# Recognizing a Helical Surface on a HigA Antidote Protein

A surface that mixes hydrocarbon side chains with charged and polar groups sets a binder two tasks at once: to displace water from the nonpolar parts, and to leave the polar parts either solvated or paired. Here that surface belongs to a HigA family addiction module antidote protein from Bifidobacterium, and the binder is a miniprotein of 91 residues. All structures and changes in binding described here are predictions of a computational model, not observations.

Target sequence: MFDSSTTTDETTSVVSDNTKSMSPAHDSPASANETAGVAMTDLLSTPGEILEEEFLSPLGISHYRLAKSIGVSQSAISDIIHGRRAITARMSLLLGMALGTGPHFWMNLQSTYDLKKAEAEGIPTIEPLIRKNA

Starting binder: MKANLKLLEYYENESGTFEVRRTESREIEEVTEESFKELMESFGADDIEFSDEQLEEIVEKLKKLTKNGPGALALKDKKKNTIYVIQIIQD

Co-folded model of the target and the binder:
């Protein structure tokens, strides 16, 4: 019978709410015009989104094939694509060689993304040590 | 506003894998429909036909990418088994 094993649990939502990938409605054009809470998506693609959408997908390169080519784990590639892992300088060099983009491109994408994200999360106003004349 | 662009030309060979045939860099003064067409012509990729709607969409995407820093946009030439990736280099 089915009644005794699950009745004592409180409704603790153990859902990982961060599953943004695989959601077509999440990438809808409507969010491009409405920036409440998703401004980062409208202003700047993540480096992982650019890697997947503008390189791997059009070129038919699987995450496994890329990982094997540059000598990293497939999870490292998946983490970068889903925005859980930053592109390091070494990874930028490896991706640049594998895809022909040159050594700086991926690192530059990542650094720009990191700055925009930090600004969106809030940076306190501080008094400059070096004054700018008006 | 100026944009520094790099074209990557990927060609699908007989075994079905892509090769980089060439890379080229250009600087344009402003992203417009005309400057985009001139860019594709200068890369030797002017045989791609764009509808007015496609051209408008491409130009809007490139303007956004130029304003927001480095990015890329893939364009597929179905007639030639070629994919062009336009990289926008950070200002």
């Amino acid at each position: 019978m089915f009644d005794s094993s699950t009745t004592t649990d409180e409704t603790t939502s153990v859902v990982s709410d961060n599953t943004k990938s695989m959601s077509p409605a999440h990438d809808s054009p409507a969010s491009a015009n409405e920036t409440a809470g998703v401004a980062m998506t409208d202003l700047l693609s993540t480096p992982g989104e650019i890697l997947e959408e503008e390189f791997l997908s059009p070129l038919g390169i699987s995450h496994y094939r890329l990982a094997k080519s540059i000598g990293v784990s497939q999870s490292a590639i998946s983490d970068i694509i889903h925005g859980r892992r930053a592109i390091t300088a070494r990874m930028s060099l490896l991706l640049g060689m594998a895809l022909g983009t040159g050594p700086h491109f991926w690192m530059n994408l990542q650094s720009t993304y990191d700055l925009k994200k930090a600004e969106a999360e809030g940076i306190p106003t501080i008094e400059p040590l070096i004054r700018k004349n008006a | 506003m100026k944009a520094n662009l790099k074209l990557l030309e990927y060609y699908e060979n007989e075994s079905g894998t892509f090769e980089v045939r060439r890379t080229e860099s250009r600087e344009i003064e402003e992203v417009t429909e005309e400057s985009f067409k001139e860019l594709m012509e200068s890369f030797g990729a002017d045989d791609i036909e764009f509808s007015d709607e496609q051209l408008e969409e491409i130009v809007e995407k490139l303007k956004k990418l130029t304003k927001n820093g480095p990015g890329a946009l893939a364009l597929k030439d179905k007639k030639k088994n070629t994919i062009y990736v336009i990289q926008i280099i950070q200002d």

The starting binder meets the target mainly with its β-strands. Binder Ala72 and Val85 lie against target Phe55, while binder Tyr10, Phe18 and Ile83 gather around target Leu59. Binder Pro70 and Gln87 face the target helix that carries Phe105 and Leu109. Each trial alters the running best, which is at first this starting design.

## Trial 1: P70I

With P70I, the binder is predicted to bind the target more readily. Pro70, in the binder's third strand, touches target Asn108, Leu109 and Thr112. Isoleucine keeps these neighbors and also reaches Phe105, although the pose shifts and binder Gln87 loses target Thr101. The branched hydrocarbon probably covers this helix face more fully than the compact proline ring. P70I is carried forward in the running best.

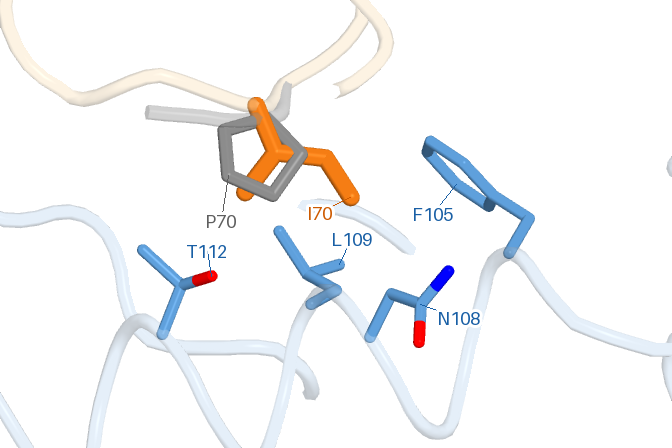
P70I, with the old side chain in gray, the new one in orange, and target Phe105, Asn108, Leu109 and Thr112 in blue. The close-ups each come from a single predicted structure, whose polar contacts are dashed; the text follows the consensus of the predictions, so the two can differ.

## Trial 2: K64R

When K64R is present, the binder's modelled hold on the target stays about the same. Lys64, in the binder's second helix, has no lasting target contact, and arginine only grazes target Thr41. In the shifted pose, binder Leu8 leaves target Thr101 and binder Gln90 loses its hydrogen bond to target Thr112. Exchanging one cation for another at the margin seems to matter little, and the substitution is not kept.

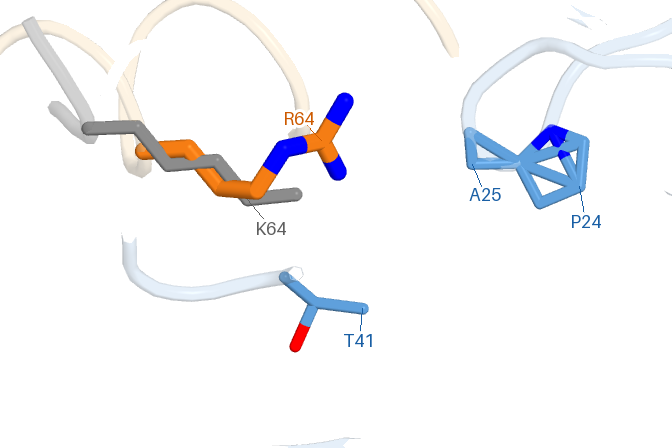
K64R, shown with target Pro24, Ala25 and Thr41.

## Trial 3: A74L and I83A

What A74L and I83A do to predicted binding is weaken it greatly. Binder Ala74, in the third strand, rests on target Glu54 and Pro58 and makes a backbone hydrogen bond to Glu54. Leucine preserves this and adds target Leu59. In the fourth strand, however, binder Ile83 covers Pro58 and Leu59, whereas alanine merely brushes Leu59. The binder adopts a different pose, suggesting that bulk on one strand cannot simply replace bulk on another. Both substitutions are dropped, their separate effects unresolved.

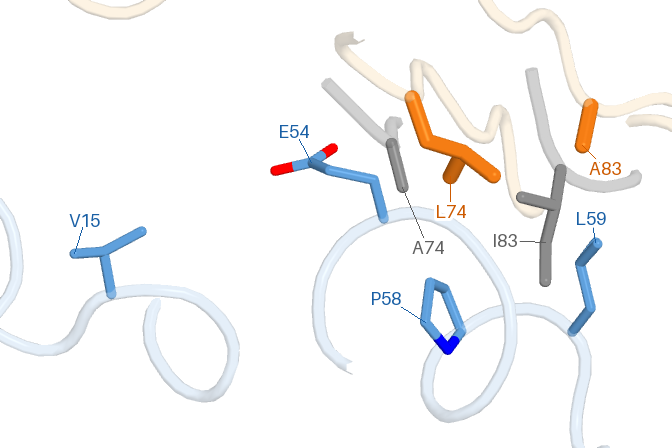
A74L and I83A, shown with target Val15, Glu54, Pro58 and Leu59.

## Trial 4: A74S

Carrying A74S, the binder is expected to bind much as before. Serine retains the backbone hydrogen bond to target Glu54 and also bonds to that residue through its hydroxyl. Packing on target Pro58 is lost, as is a salt bridge from binder Lys61 to Glu54. These changes may offset each other, and a hydroxyl must also give up water to form its new bond. The running best keeps alanine.

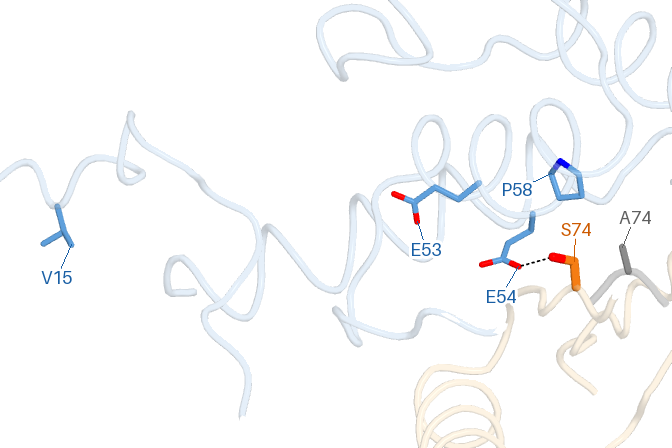
A74S, shown with target Val15, Glu53, Glu54 and Pro58.

## Trial 5: V20Q, Q54H, K76N and D77Q

With V20Q, Q54H, K76N and D77Q present, the computed hold is essentially unchanged. Binder Val20, in the second strand, skims target Leu99 and Gly100, and glutamine packs against Gly100 and hydrogen-bonds to its backbone. The other positions, in the second helix and third strand, begin without stable partners. Binder His54 now grazes target Thr11, binder Asn76 grazes target Ser13, and binder Gln77 stays free. Meanwhile binder Leu8 loses target Thr101 and binder Lys61 loses its salt bridge, perhaps cancelling any gain. None of the substitutions is retained.

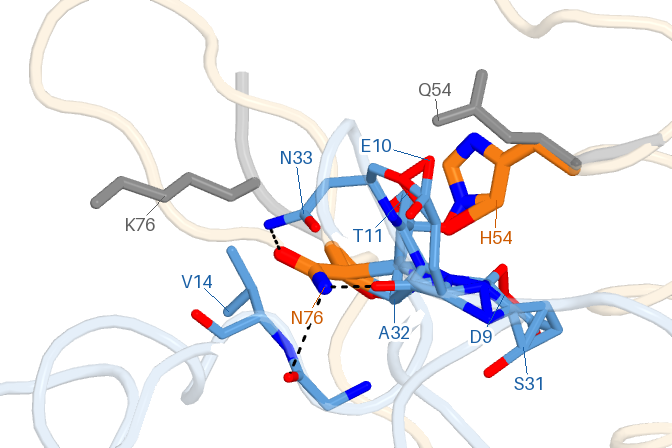
K76N and Q54H, shown with target residues including Asp9, Glu10, Thr11, Ser13 and Val14.

## Trial 6: L8F, Y10I, I70W and Q87F

The effect of L8F, Y10I, I70W and Q87F is to weaken predicted binding severely. In the running best, first-strand Leu8 touches target Phe55 and Thr101, while binder Tyr10 touches target Phe55 and Leu59 and hydrogen-bonds to the backbone of Leu99. Binder Ile70 and Gln87 share target Phe105. The variant cannot be placed reliably, so its contacts are unknown. Three new aromatic side chains may crowd the interface, and isoleucine lacks the tyrosine hydroxyl, but no single cause is established. The set is discarded.

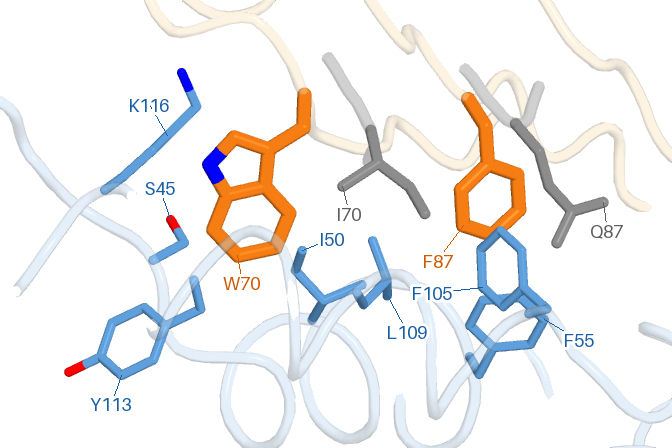
I70W and Q87F, shown with target residues including Ile50, Phe55, Phe105, Leu109 and Tyr113.

## Trial 7: Y10W, F18L, L73I and Q87A

Given Y10W, F18L, L73I and Q87A, the binder is predicted to bind far less readily. Beforehand, binder Tyr10 and Phe18 both lean on target Leu59, binder Gln87 meets target Phe105, and binder Leu73 hardly reaches target Glu54. No dependable pose emerges afterward. Reshaping the aromatic pair while shortening residue 87 could disturb separate parts of the interface together, although there are no new contacts to confirm it. The running best stands.

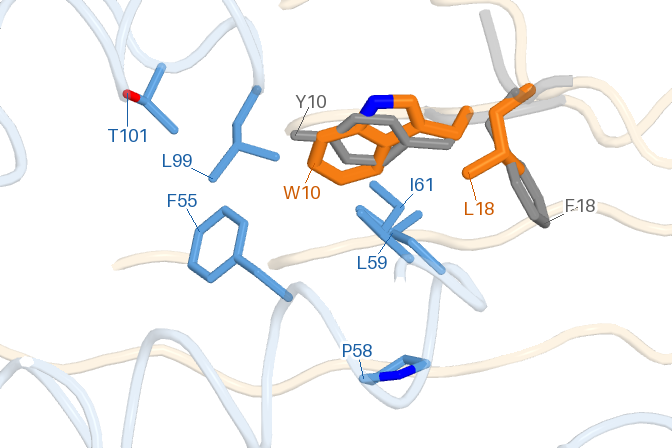
Y10W and F18L, shown with target Phe55, Pro58, Leu59, Ile61, Leu99 and Thr101.

## Trial 8: L8R and I48E

Once L8R and I48E are present, the modelled hold loosens sharply. Binder Leu8 packs against target Phe55 and Thr101, whereas Ile48 lies in a binder loop with no regular target contact. The variant's placement is uncertain. Arginine may be costly because it brings a charge to a largely nonpolar contact, but glutamate could also unsettle the binder's own fold. Neither is kept.

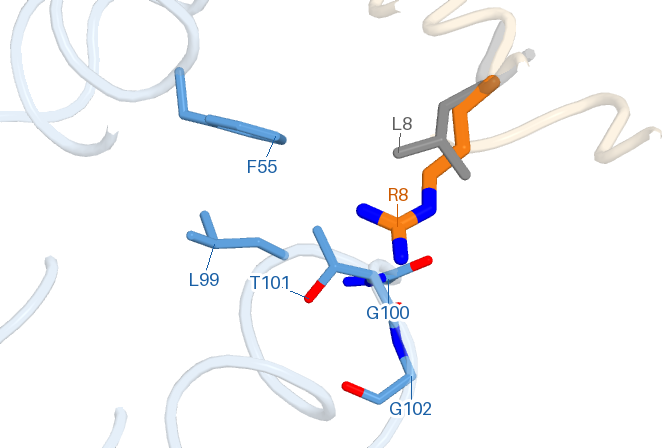
L8R, laid onto the earlier pose, with target Phe55, Leu99, Gly100, Thr101 and Gly102.

## Trial 9: I70A

What I70A does to computed binding is weaken it. Alanine still touches target Leu109 and Thr112, but it gives up Phe105 and Asn108 as the pose shifts. Isoleucine has now outperformed both proline and alanine in single substitutions, and of these it alone reaches Phe105. This supports the inference that the position rewards enough hydrocarbon to span the helix face. Binder Ile70 stays.

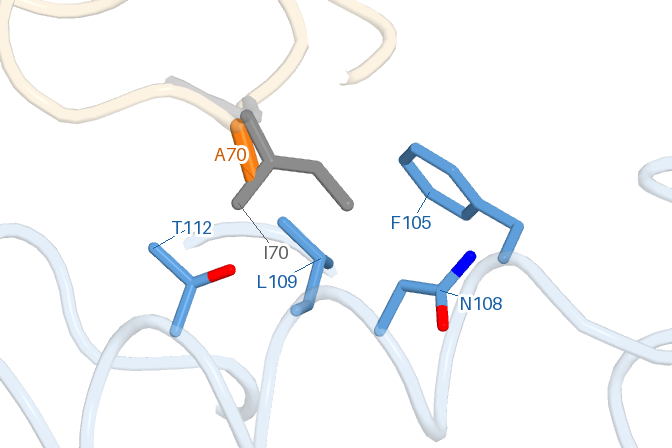
I70A, shown with target Phe105, Asn108, Leu109 and Thr112.

## Trial 10: A72L

With A72L, the binder is expected to bind much less readily. The methyl group of binder Ala72, in the third strand, sits against target Phe55, and the leucine variant finds no trustworthy pose. The likely explanation is steric: where a strand already lies close to an aromatic ring, a longer side chain can prop the surfaces apart, however well its hydrophobic character matches. Alanine is retained.

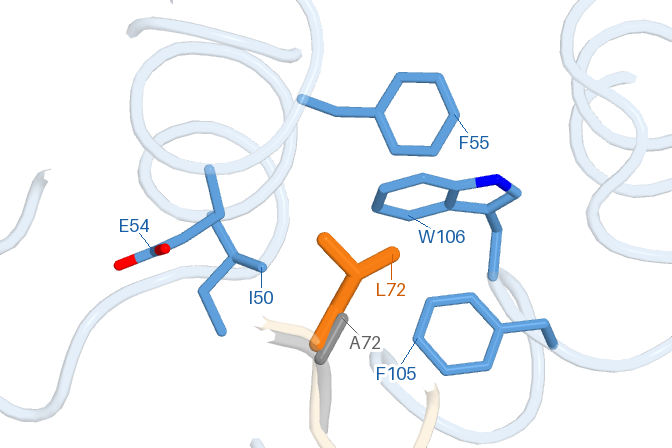
A72L, shown with target Ile50, Glu54, Phe55, Phe105 and Trp106.

## Trial 11: V20L, Q54E, K64R and I83V

When V20L, Q54E, K64R and I83V are present together, the predicted hold tightens. Binder Leu20 settles against target Gly100, which valine only skims, and binder Val83 preserves isoleucine's contacts with target Pro58 and Leu59. The binder's new Glu54 and Arg64, both in its second helix, have no persistent target partners, like the residues they replace.

Glycine leaves its backbone accessible, so covering it with leucine is a plausible source of the gain. Yet glutamine also reaches Gly100 in trial 5 without net benefit, and neither trial isolates the position. All four substitutions enter the running best.

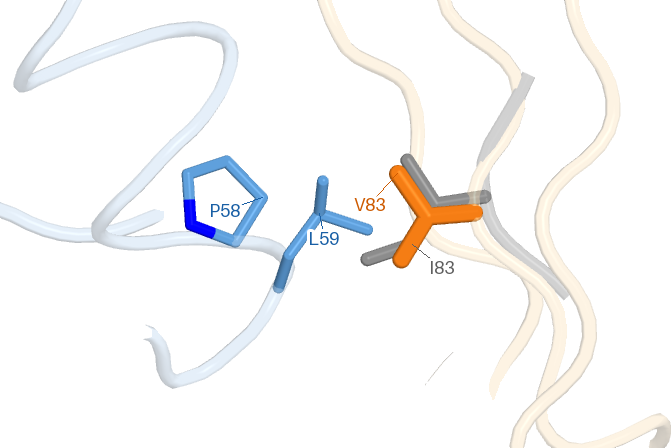
I83V, shown with target Pro58 and Leu59.

## Trial 12: R64Q and A74I

The effect of R64Q and A74I is to weaken modelled binding greatly. Binder residue 64 engages the target in neither form. Binder Ile74 keeps alanine's backbone hydrogen bond to target Glu54 and its packing on Glu54 and Pro58. As the pose shifts, binder Val83 loses Pro58 and binder Gln87 gains target Thr101. These modest changes do not explain so large a loss. Since leucine at 74 also accompanies a steep decline, crowding is a reasonable suspicion, though neither bulky residue is tested alone. The pair is set aside.

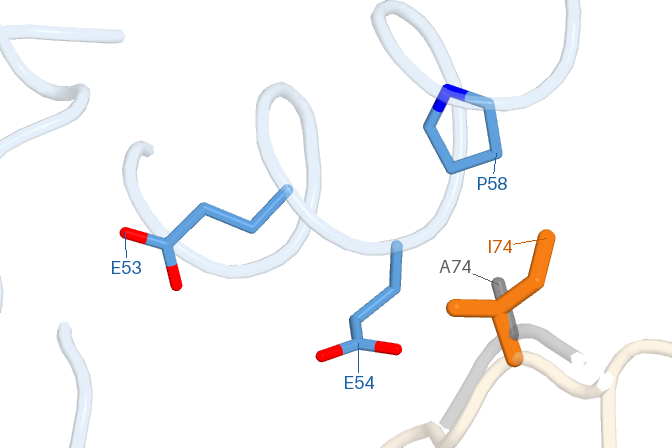
A74I, shown with target Glu53, Glu54 and Pro58.

## Trial 13: Y10R

Bearing Y10R, the binder is predicted to bind less readily. Binder Tyr10 both packs against target Leu59 and hydrogen-bonds to the backbone of target Leu99, while arginine holds no steady contact. In the adjusted pose, binder Leu20 loses target Gly100, binder Leu8 gains Leu59, and binder Lys6 and Gln87 bond to the backbones of target Gly100 and Thr101, respectively. These gains apparently cannot replace a rigid ring tipped with a hydroxyl. Tyrosine remains.

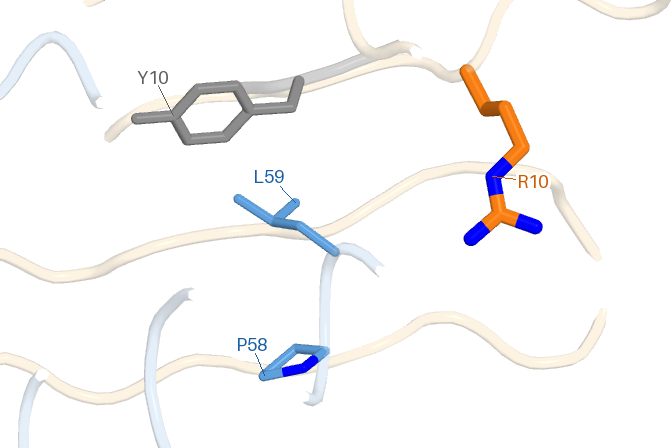
Y10R, shown with target Pro58 and Leu59.

## Trial 14: T17E and E57N

With T17E and E57N in place, the computed hold remains about the same. Binder Thr17, in the second strand, only brushes target Arg65, and glutamate turns this into a salt bridge. In the binder's second helix, Glu57 has no stable partner, and asparagine grazes target Met22. An ion pair near solvent may repay little more than the cost of shedding water, which would fit this outcome. Neither substitution is carried forward.

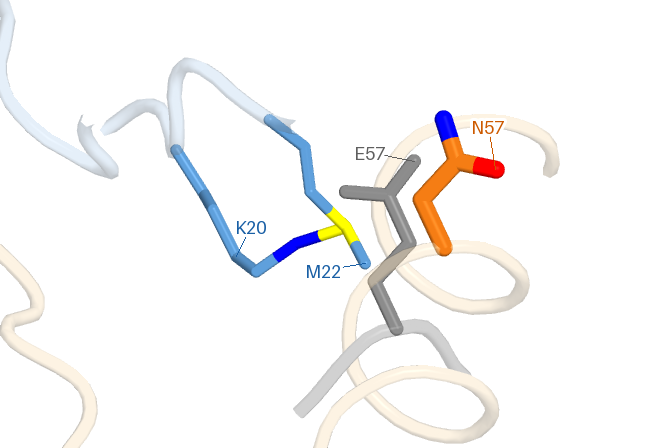
E57N, shown with target Lys20 and Met22.

## Trial 15: N68I and Q87L

What N68I and Q87L do to predicted binding is strengthen it. Binder Asn68, in the second helix, contacts target Leu44 and Lys116, and isoleucine keeps only Leu44. In the fourth strand, binder Leu87 retains glutamine's contact with target Phe105 and adds Thr101. Each substitution replaces an amide with hydrocarbon beside a nonpolar target residue, which probably makes burial more favorable. Their contributions cannot be separated, and both join the running best.

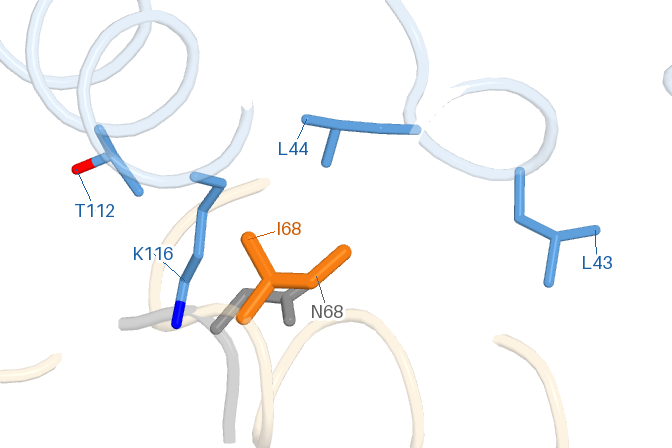
N68I, shown with target Leu43, Leu44, Thr112 and Lys116.

## Trial 16: K61L and V85N

Carrying K61L and V85N, the binder is expected to bind less readily. Leucine removes the salt bridge from the binder's second helix to target Glu54 and finds no partner of its own. Binder Asn85, in the fourth strand, stays on target Phe55 and adds a hydrogen bond to the backbone of target Glu54, but the pose is different. The lost ion pair, an amide buried against a phenyl ring, or both could be responsible. The running best is unchanged.

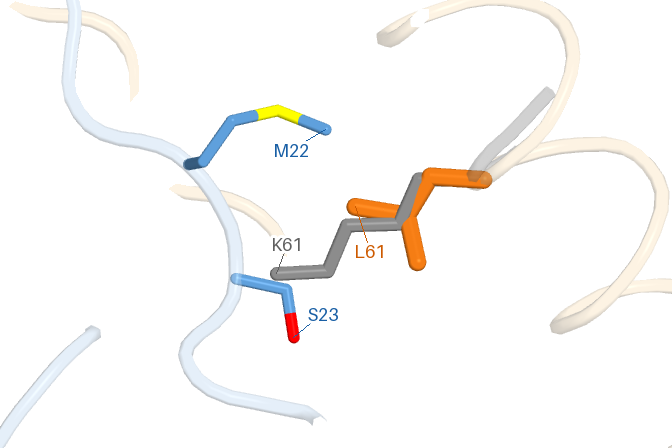
K61L, shown with target Met22 and Ser23.

## Trial 17: T17I, R22H, A74S and K78P

When T17I, R22H, A74S and K78P are present, the modelled hold is much as before. In the binder's second strand, residue 17 still just reaches target Arg65, and residue 22 remains unengaged. Binder Ser74 again adds a hydrogen bond to target Glu54, this time keeping target Pro58, which binder Lys76 also meets. Proline removes the contact between the binder's loop residue 78 and target Glu10. Serine thus again appears tolerated without evident advantage, and the set is not adopted.

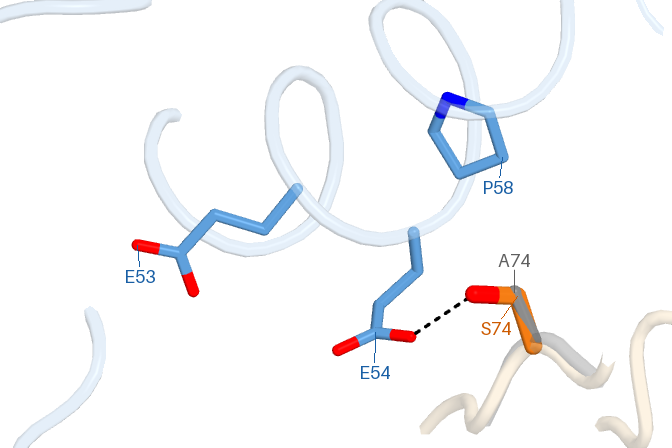
A74S, shown with target Glu53, Glu54 and Pro58.

## The resulting design

The best design overall comes from trial 15 and carries V20L, Q54E, K64R, N68I, P70I, I83V and Q87L. It is predicted to bind far better than the starting design, and its interface is modelled with confidence.

Final binder: MKANLKLLEYYENESGTFELRRTESREIEEVTEESFKELMESFGADDIEFSDEELEEIVEKLKRLTKIGIGALALKDKKKNTVYVILIIQD

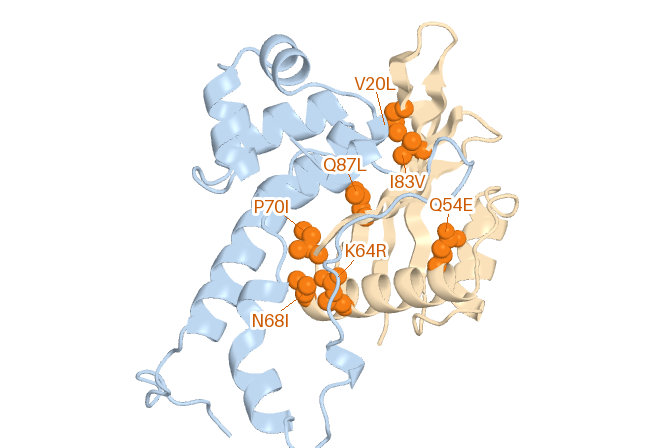
The final complex, with the target in pale blue, the binder in pale orange, and side chains that differ from the start as orange spheres.

## What this target wants from a binder

The predictions favor a largely nonpolar sheet face whose side chains are sized to the target's relief. The clearest preference is isoleucine at binder position 70, spanning target Phe105, Asn108, Leu109 and Thr112. Binder Ile68 and Leu87 are favored as a pair, against target Leu44, Thr101 and Phe105. Binder Leu20 on target Gly100 and binder Val83 on target Pro58 and Leu59 are supported only as part of a group.

Near target Glu54, Phe55 and Pro58, the predictions favor small binder residues: alanine at 72, and alanine or serine at 74. Tyrosine at 10 supplies both packing and a hydrogen bond to the target backbone. Binder Leu8, Phe18, Val85 and the salt-bridging Lys61 also appear worth preserving, although each is altered only alongside other substitutions.

The changes to avoid are bulk at 72 and probably 74, truncation at 70, arginine at 10, and, less certainly, charged or polar residues at 8 and 85 or several new aromatic rings at once. Added hydrogen bonds and peripheral salt bridges bring no evident gain in predicted binding. The improvements all come with aliphatic side chains fitted to surface that the binder already approaches.